The target is a thioredoxin domain-containing protein, possibly a single domain of it.

Target sequence: MNRIRFVKHIVGAALLAASAATFAGEVPFTQASFDQTVSSGRPAVVYLHASWCPTCRVQKPIVDRLSADPKLKQVTIFIADYDAEAKLKRELKVTQQSTFVVFKDGHEVARSTGQTQEATIRAVFEQAL

Starting minibinder sequence: PDYITILHIIVAIKRIKLVIELIKEIKENKKKGKSTKEEKKQLKQAIIQVIIHILTTIYLLFL

All structures and binding effects described here are model predictions, and none is an experimental finding.

## Design 1: E25R

E25R reverses a charge in the binder's first helix. The starting design cannot be placed reliably on the target, so E25 has no assignable partners. The mutation is predicted to impair binding and is discarded. The variant's placement is also uncertain, leaving no contacts to explain the result.

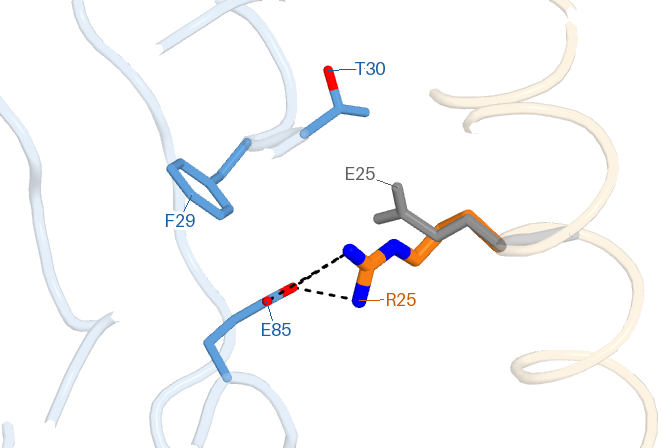
E25R near target F29, T30 and E85, with the parent overlaid on the variant's pose (old side chain gray, new orange, target blue). In every panel, a dashed line is a polar contact in that particular model; the text goes by what most predictions agree on, which may be fewer bonds.

## Design 2: R15A, Q42D and Y59F

R15A shortens a side chain in the first helix, while Q42D adds a charge and Y59F removes a hydroxyl in the second. The original residues' contacts are unknown. The design ranks worse, and the parent stays. The binding mode remains unresolved, and no single mutation can be blamed.

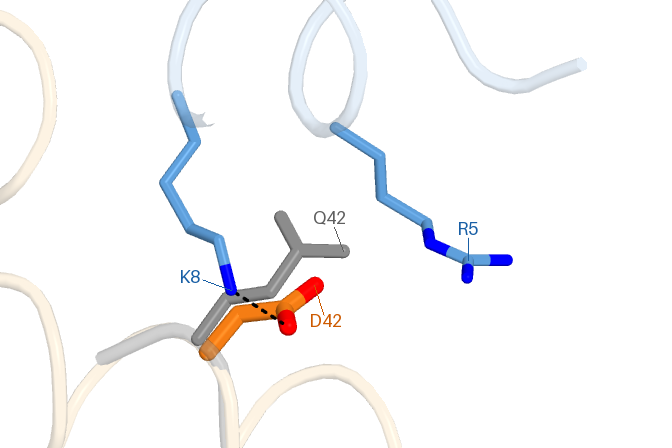
Q42D near target R5 and K8, with the parent overlaid on the variant's pose.

## Design 3: I4L

I4L exchanges isoleucine, whose partners are likewise undefined, for its isomer early in the first helix. The mutation is predicted to be beneficial and is kept. A credible complex now emerges, with binder L4 resting against target H9, G12 and A13. Leucine branches farther from the backbone, which may suit both its own helix and the shallow surface formed by the target's glycine and alanine.

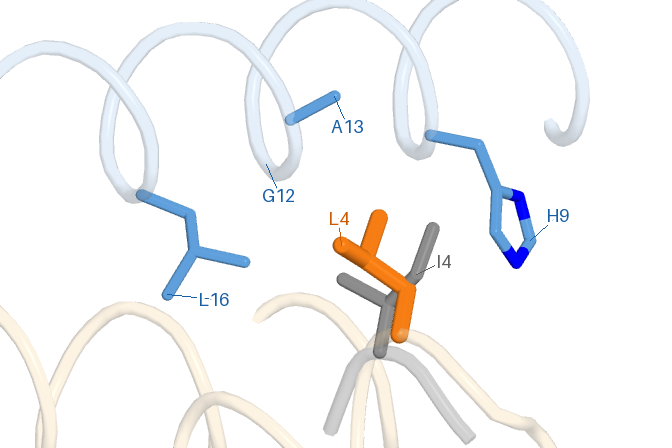
I4L with target H9, G12, A13 and L16.

## Design 4: L63F

L63F puts an aromatic ring at the binder's C-terminus, where leucine only grazes target K8. The variant is superior by the score and becomes the parent. F63 is just as peripheral, but the backbone of binder L60 gains a hydrogen bond to target K8, while binder Y59 leaves target V11. The benefit may come from a small repositioning of the helix end.

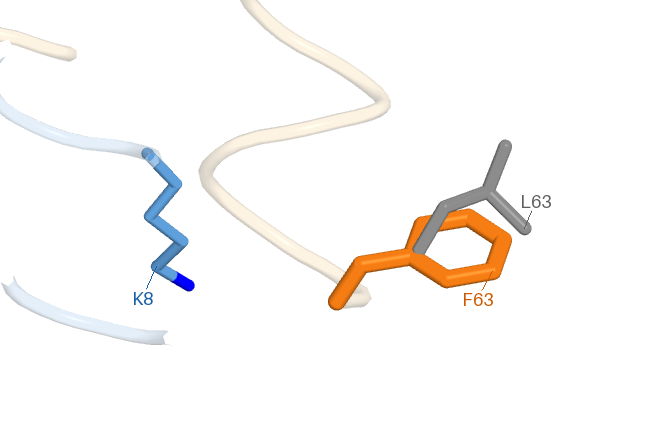
L63F beside target K8.

## Design 5: E25Q and E39P

E25Q neutralizes a binder glutamate that lies against target T30 and Q31 and hydrogen-bonds to the backbone of Q31 and A32. E39P replaces a second-helix residue that also rests on T30. The pair is predicted to impair binding severely and is rejected. The complex is no longer well defined. Glutamine may accept backbone hydrogen bonds less well than a carboxylate, and proline may distort the helix, but the effects cannot be separated.

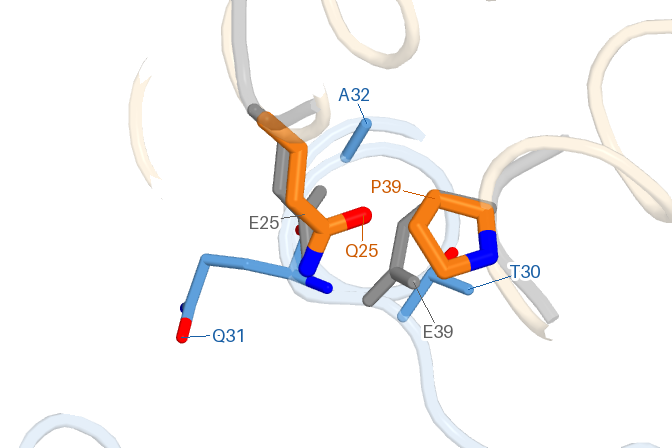
E25Q and E39P near target T30, Q31 and A32, with the variant overlaid on the parent's pose.

## Design 6: K17D

K17D reverses the charge of a first-helix residue in marginal contact with target Q36. It is predicted to improve binding and is carried forward. D17 remains equally marginal, although binder R15 gains a hydrogen bond to the backbone of target S19. An indirect effect, perhaps from reducing the positive charge of this lysine-rich binder, is plausible.

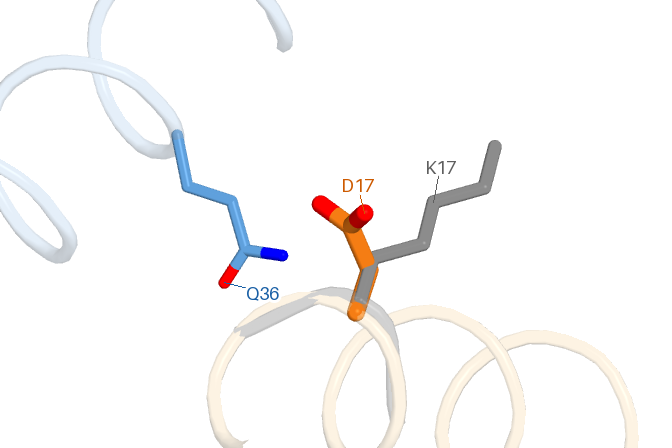
K17D beside target Q36.

## Design 7: R15N, E21N and E38A

Three long, charged binder side chains are shortened by R15N, E21N and E38A. In the parent, R15 hydrogen-bonds to target S19 and leans on F23, E21 meets target A32, and E38 covers target P28 and T30. The design ranks better, and all three mutations are retained.

N15 has no persistent partner, N21 only brushes A32, and A38 keeps P28. Binder L22, E25 and Q49 gain packing against target T30, A32 and S19, respectively. Binder V11 loses target L16, E25 loses T30, and Q49 loses a hydrogen bond to target T22. Shorter side chains may let the helices settle differently, though no mutation can be credited individually.

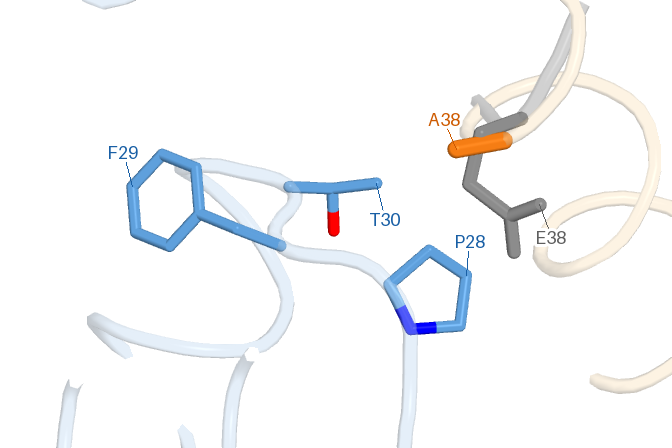
E38A with target P28, F29 and T30.

## Design 8: E39A and Y59F

E39A trims the binder glutamate lying on target T30, and Y59F removes the hydroxyl from a ring lying on target K8. Together they are predicted to be beneficial, giving a new parent. A39 scarcely reaches T30, and F59 stays on K8. Binder L18 gains target F23, while binder E25 shifts its packing from A32 to T30. Less bulk near T30 may allow a closer fit, but either mutation could be responsible. Y59F was also part of Design 2, so that loss did not rule it out.

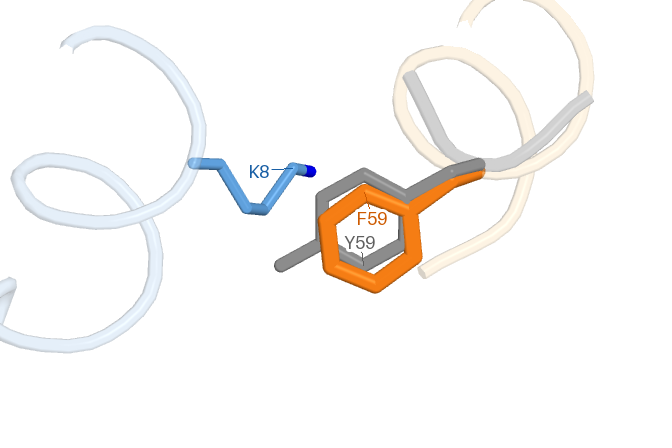
Y59F beside target K8.

## Design 9: A39I

A39I enlarges the binder alanine at the edge of target T30. The variant is markedly inferior by the score and is dropped. I39 does pack against T30, but binder L22 loses that contact. Binder L18 also reaches target Q36, and the backbone of binder K34 bonds with target A84. The branched side chain probably crowds this junction, so added contact need not mean a better fit.

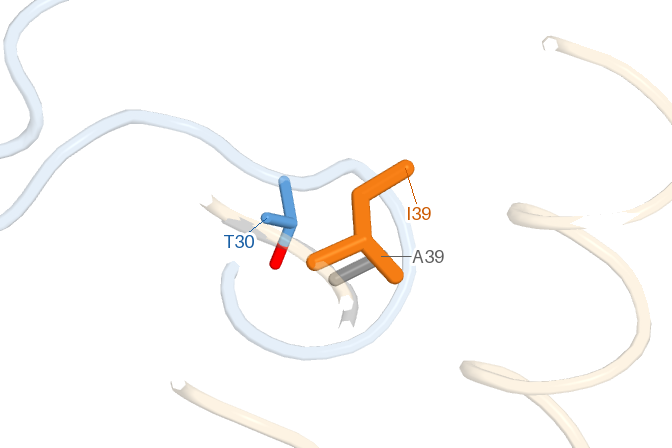
A39I beside target T30.

## Design 10: L60D

L60D introduces an acid late in the second helix, where leucine lies along target K8. The mutation is predicted to be neutral and is not adopted. D60 makes only slight contact with the lysine and forms no salt bridge. Binder Q49 gains a hydrogen bond to target S19, while binder L4, H8 and H53 lose packing on target G12, L15 and S19, respectively. These changes may offset one another.

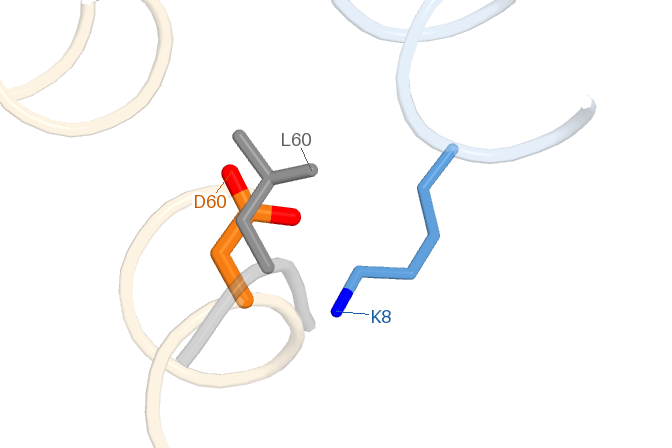
L60D beside target K8.

## Design 11: L4G, L18V and E25D

L4G, L18V and E25D shorten three contact residues along the first helix. Binder L4 covers target H9, G12 and A13, L18 meets target F23, A32 and S33, and E25 bonds to the backbone of target Q31 and A32. The design ranks far worse and is set aside. No reliable binding mode survives. Glycine removes a packing surface, valine has less reach, and aspartate may fall short of the backbone, although their individual costs are unknown.

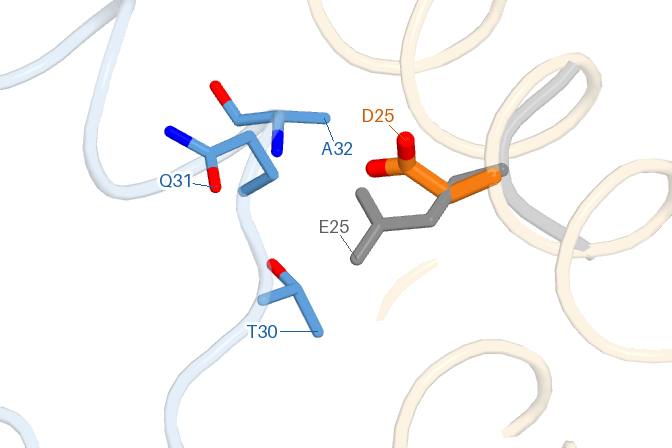
E25D near target T30, Q31 and A32, with the variant overlaid on the parent's pose.

## Design 12: A38V

A38V adds two methyl groups to the binder residue resting on target P28. Predicted binding is essentially unchanged, and the parent keeps alanine. V38 touches both P28 and T30, suggesting that this site has room for a small branched side chain but gains little from it.

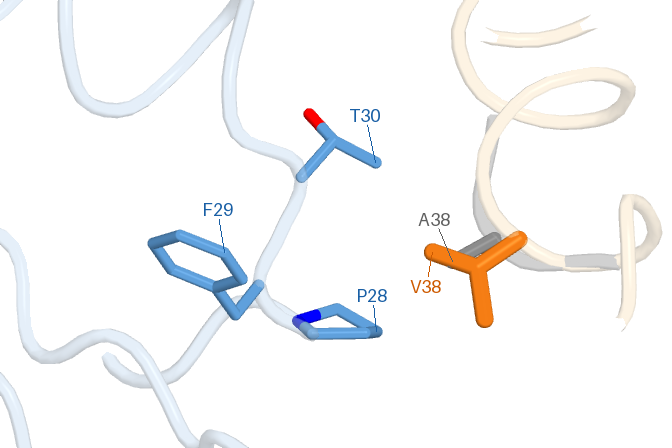
A38V with target P28, F29 and T30.

## Design 13: D17N

D17N removes the charge from the binder aspartate that skims target Q36. The variant ranks level with the parent, which is retained. N17 makes the same glancing contact, so a negative charge appears unnecessary here.

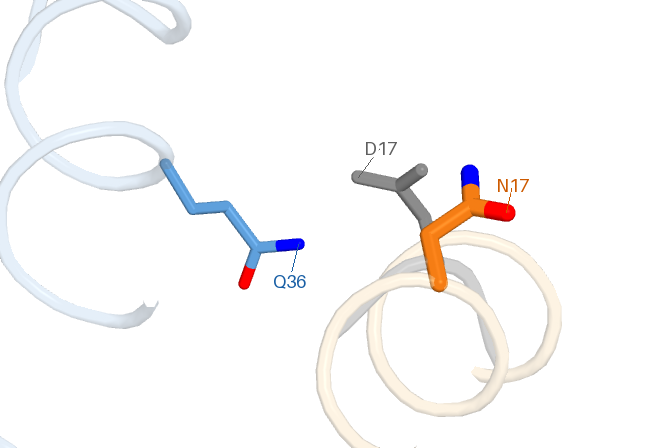
D17N beside target Q36.

## Design 14: L18K

L18K places a charge in the middle of the first helix, where leucine nestles against target F23, A32 and S33. The mutation is predicted to be strongly deleterious and is rejected. K18 keeps S33 but trades F23 and A32 for Q36. Binder L22 loses target T30, and binder Q49 and H53 lose their packing on target S19. Lysine probably turns away from the nonpolar patch, loosening the fit of both helices.

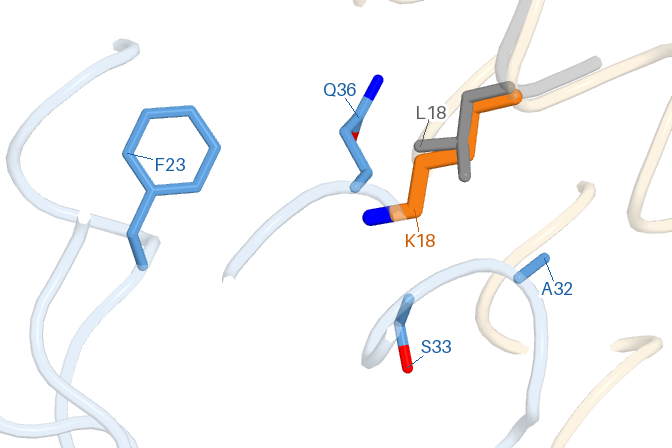
L18K with target F23, A32, S33 and Q36.

## Design 15: D17H

D17H substitutes an imidazole ring for the binder aspartate at the fringe of target Q36. The score is about the same, and D17 stays. H17 makes no closer contact. Since aspartate, asparagine and histidine perform alike, the gain in Design 6 more likely reflects removing lysine than adding an acid.

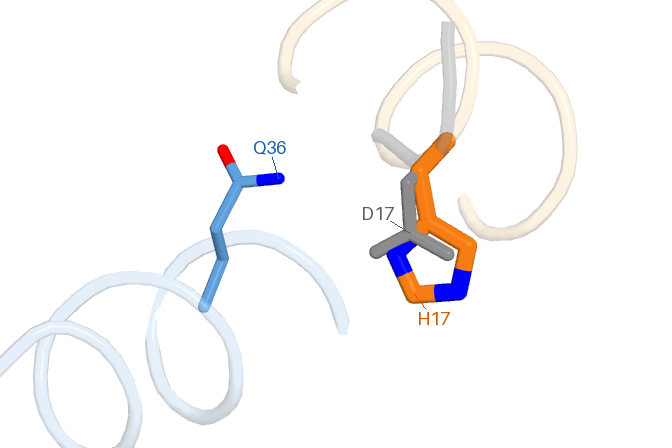
D17H beside target Q36.

## Design 16: L7K

L7K replaces a first-helix leucine that packs against target L16. It is predicted to impair binding substantially and is discarded. K7 finds no stable partner, binder D2 loses its hydrogen bond to target H9, and binder L4 leaves H9 and G12. New contacts from binder L18 to target Q36, and from binder I52 to target A18 and S19, do not compensate. A charge beside the target's leucine probably dislodges the start of the helix.

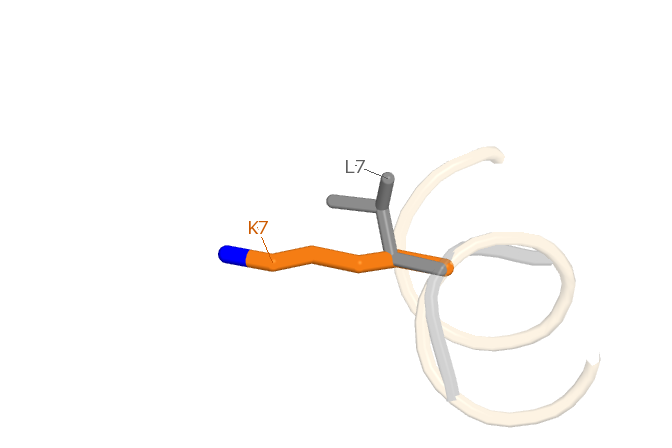
L7K, with the parent overlaid on the variant's pose and no target residue near enough to draw.

## The resulting binder

The best overall is Design 8, carrying I4L, R15N, K17D, E21N, E38A, E39A, Y59F and L63F. It ranks far better than the start, and its interface is predicted with confidence.

Final sequence: PDYLTILHIIVAIKNIDLVINLIKEIKENKKKGKSTKAAKKQLKQAIIQVIIHILTTIFLLFF

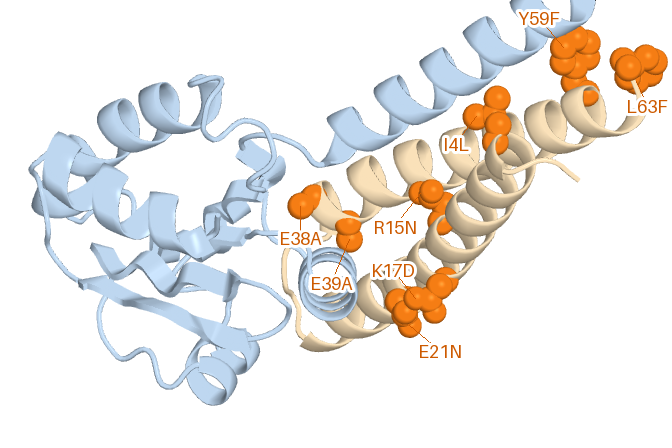
The final complex, with the target pale blue, the binder pale orange and the mutated side chains as orange spheres.

The predictions favor leucines along the binder's first helix: L4 against target H9, G12 and A13, L7 against target L16, and L18 against target F23, A32 and S33. They also support keeping binder E25 at the backbone of target Q31 and A32, although its replacements in the well-defined complex always accompanied other mutations. Further modelled hydrogen bonds, not tested individually, join binder D2 to target H9, H8 to G12, Q42 to P28, T30 and S33, and H53 to S19, while binder K34 forms a salt bridge with target E85.

Near target P28 and T30, the predictions favor small side chains, with alanine or valine at binder position 38 and alanine at 39. Position 17 accepts aspartate, asparagine or histidine, and position 60 takes leucine or aspartate. The choices to avoid, by these predictions, are lysine at binder positions 7, 17 and 18, isoleucine at 39, and probably proline at 39 or any replacement of E25.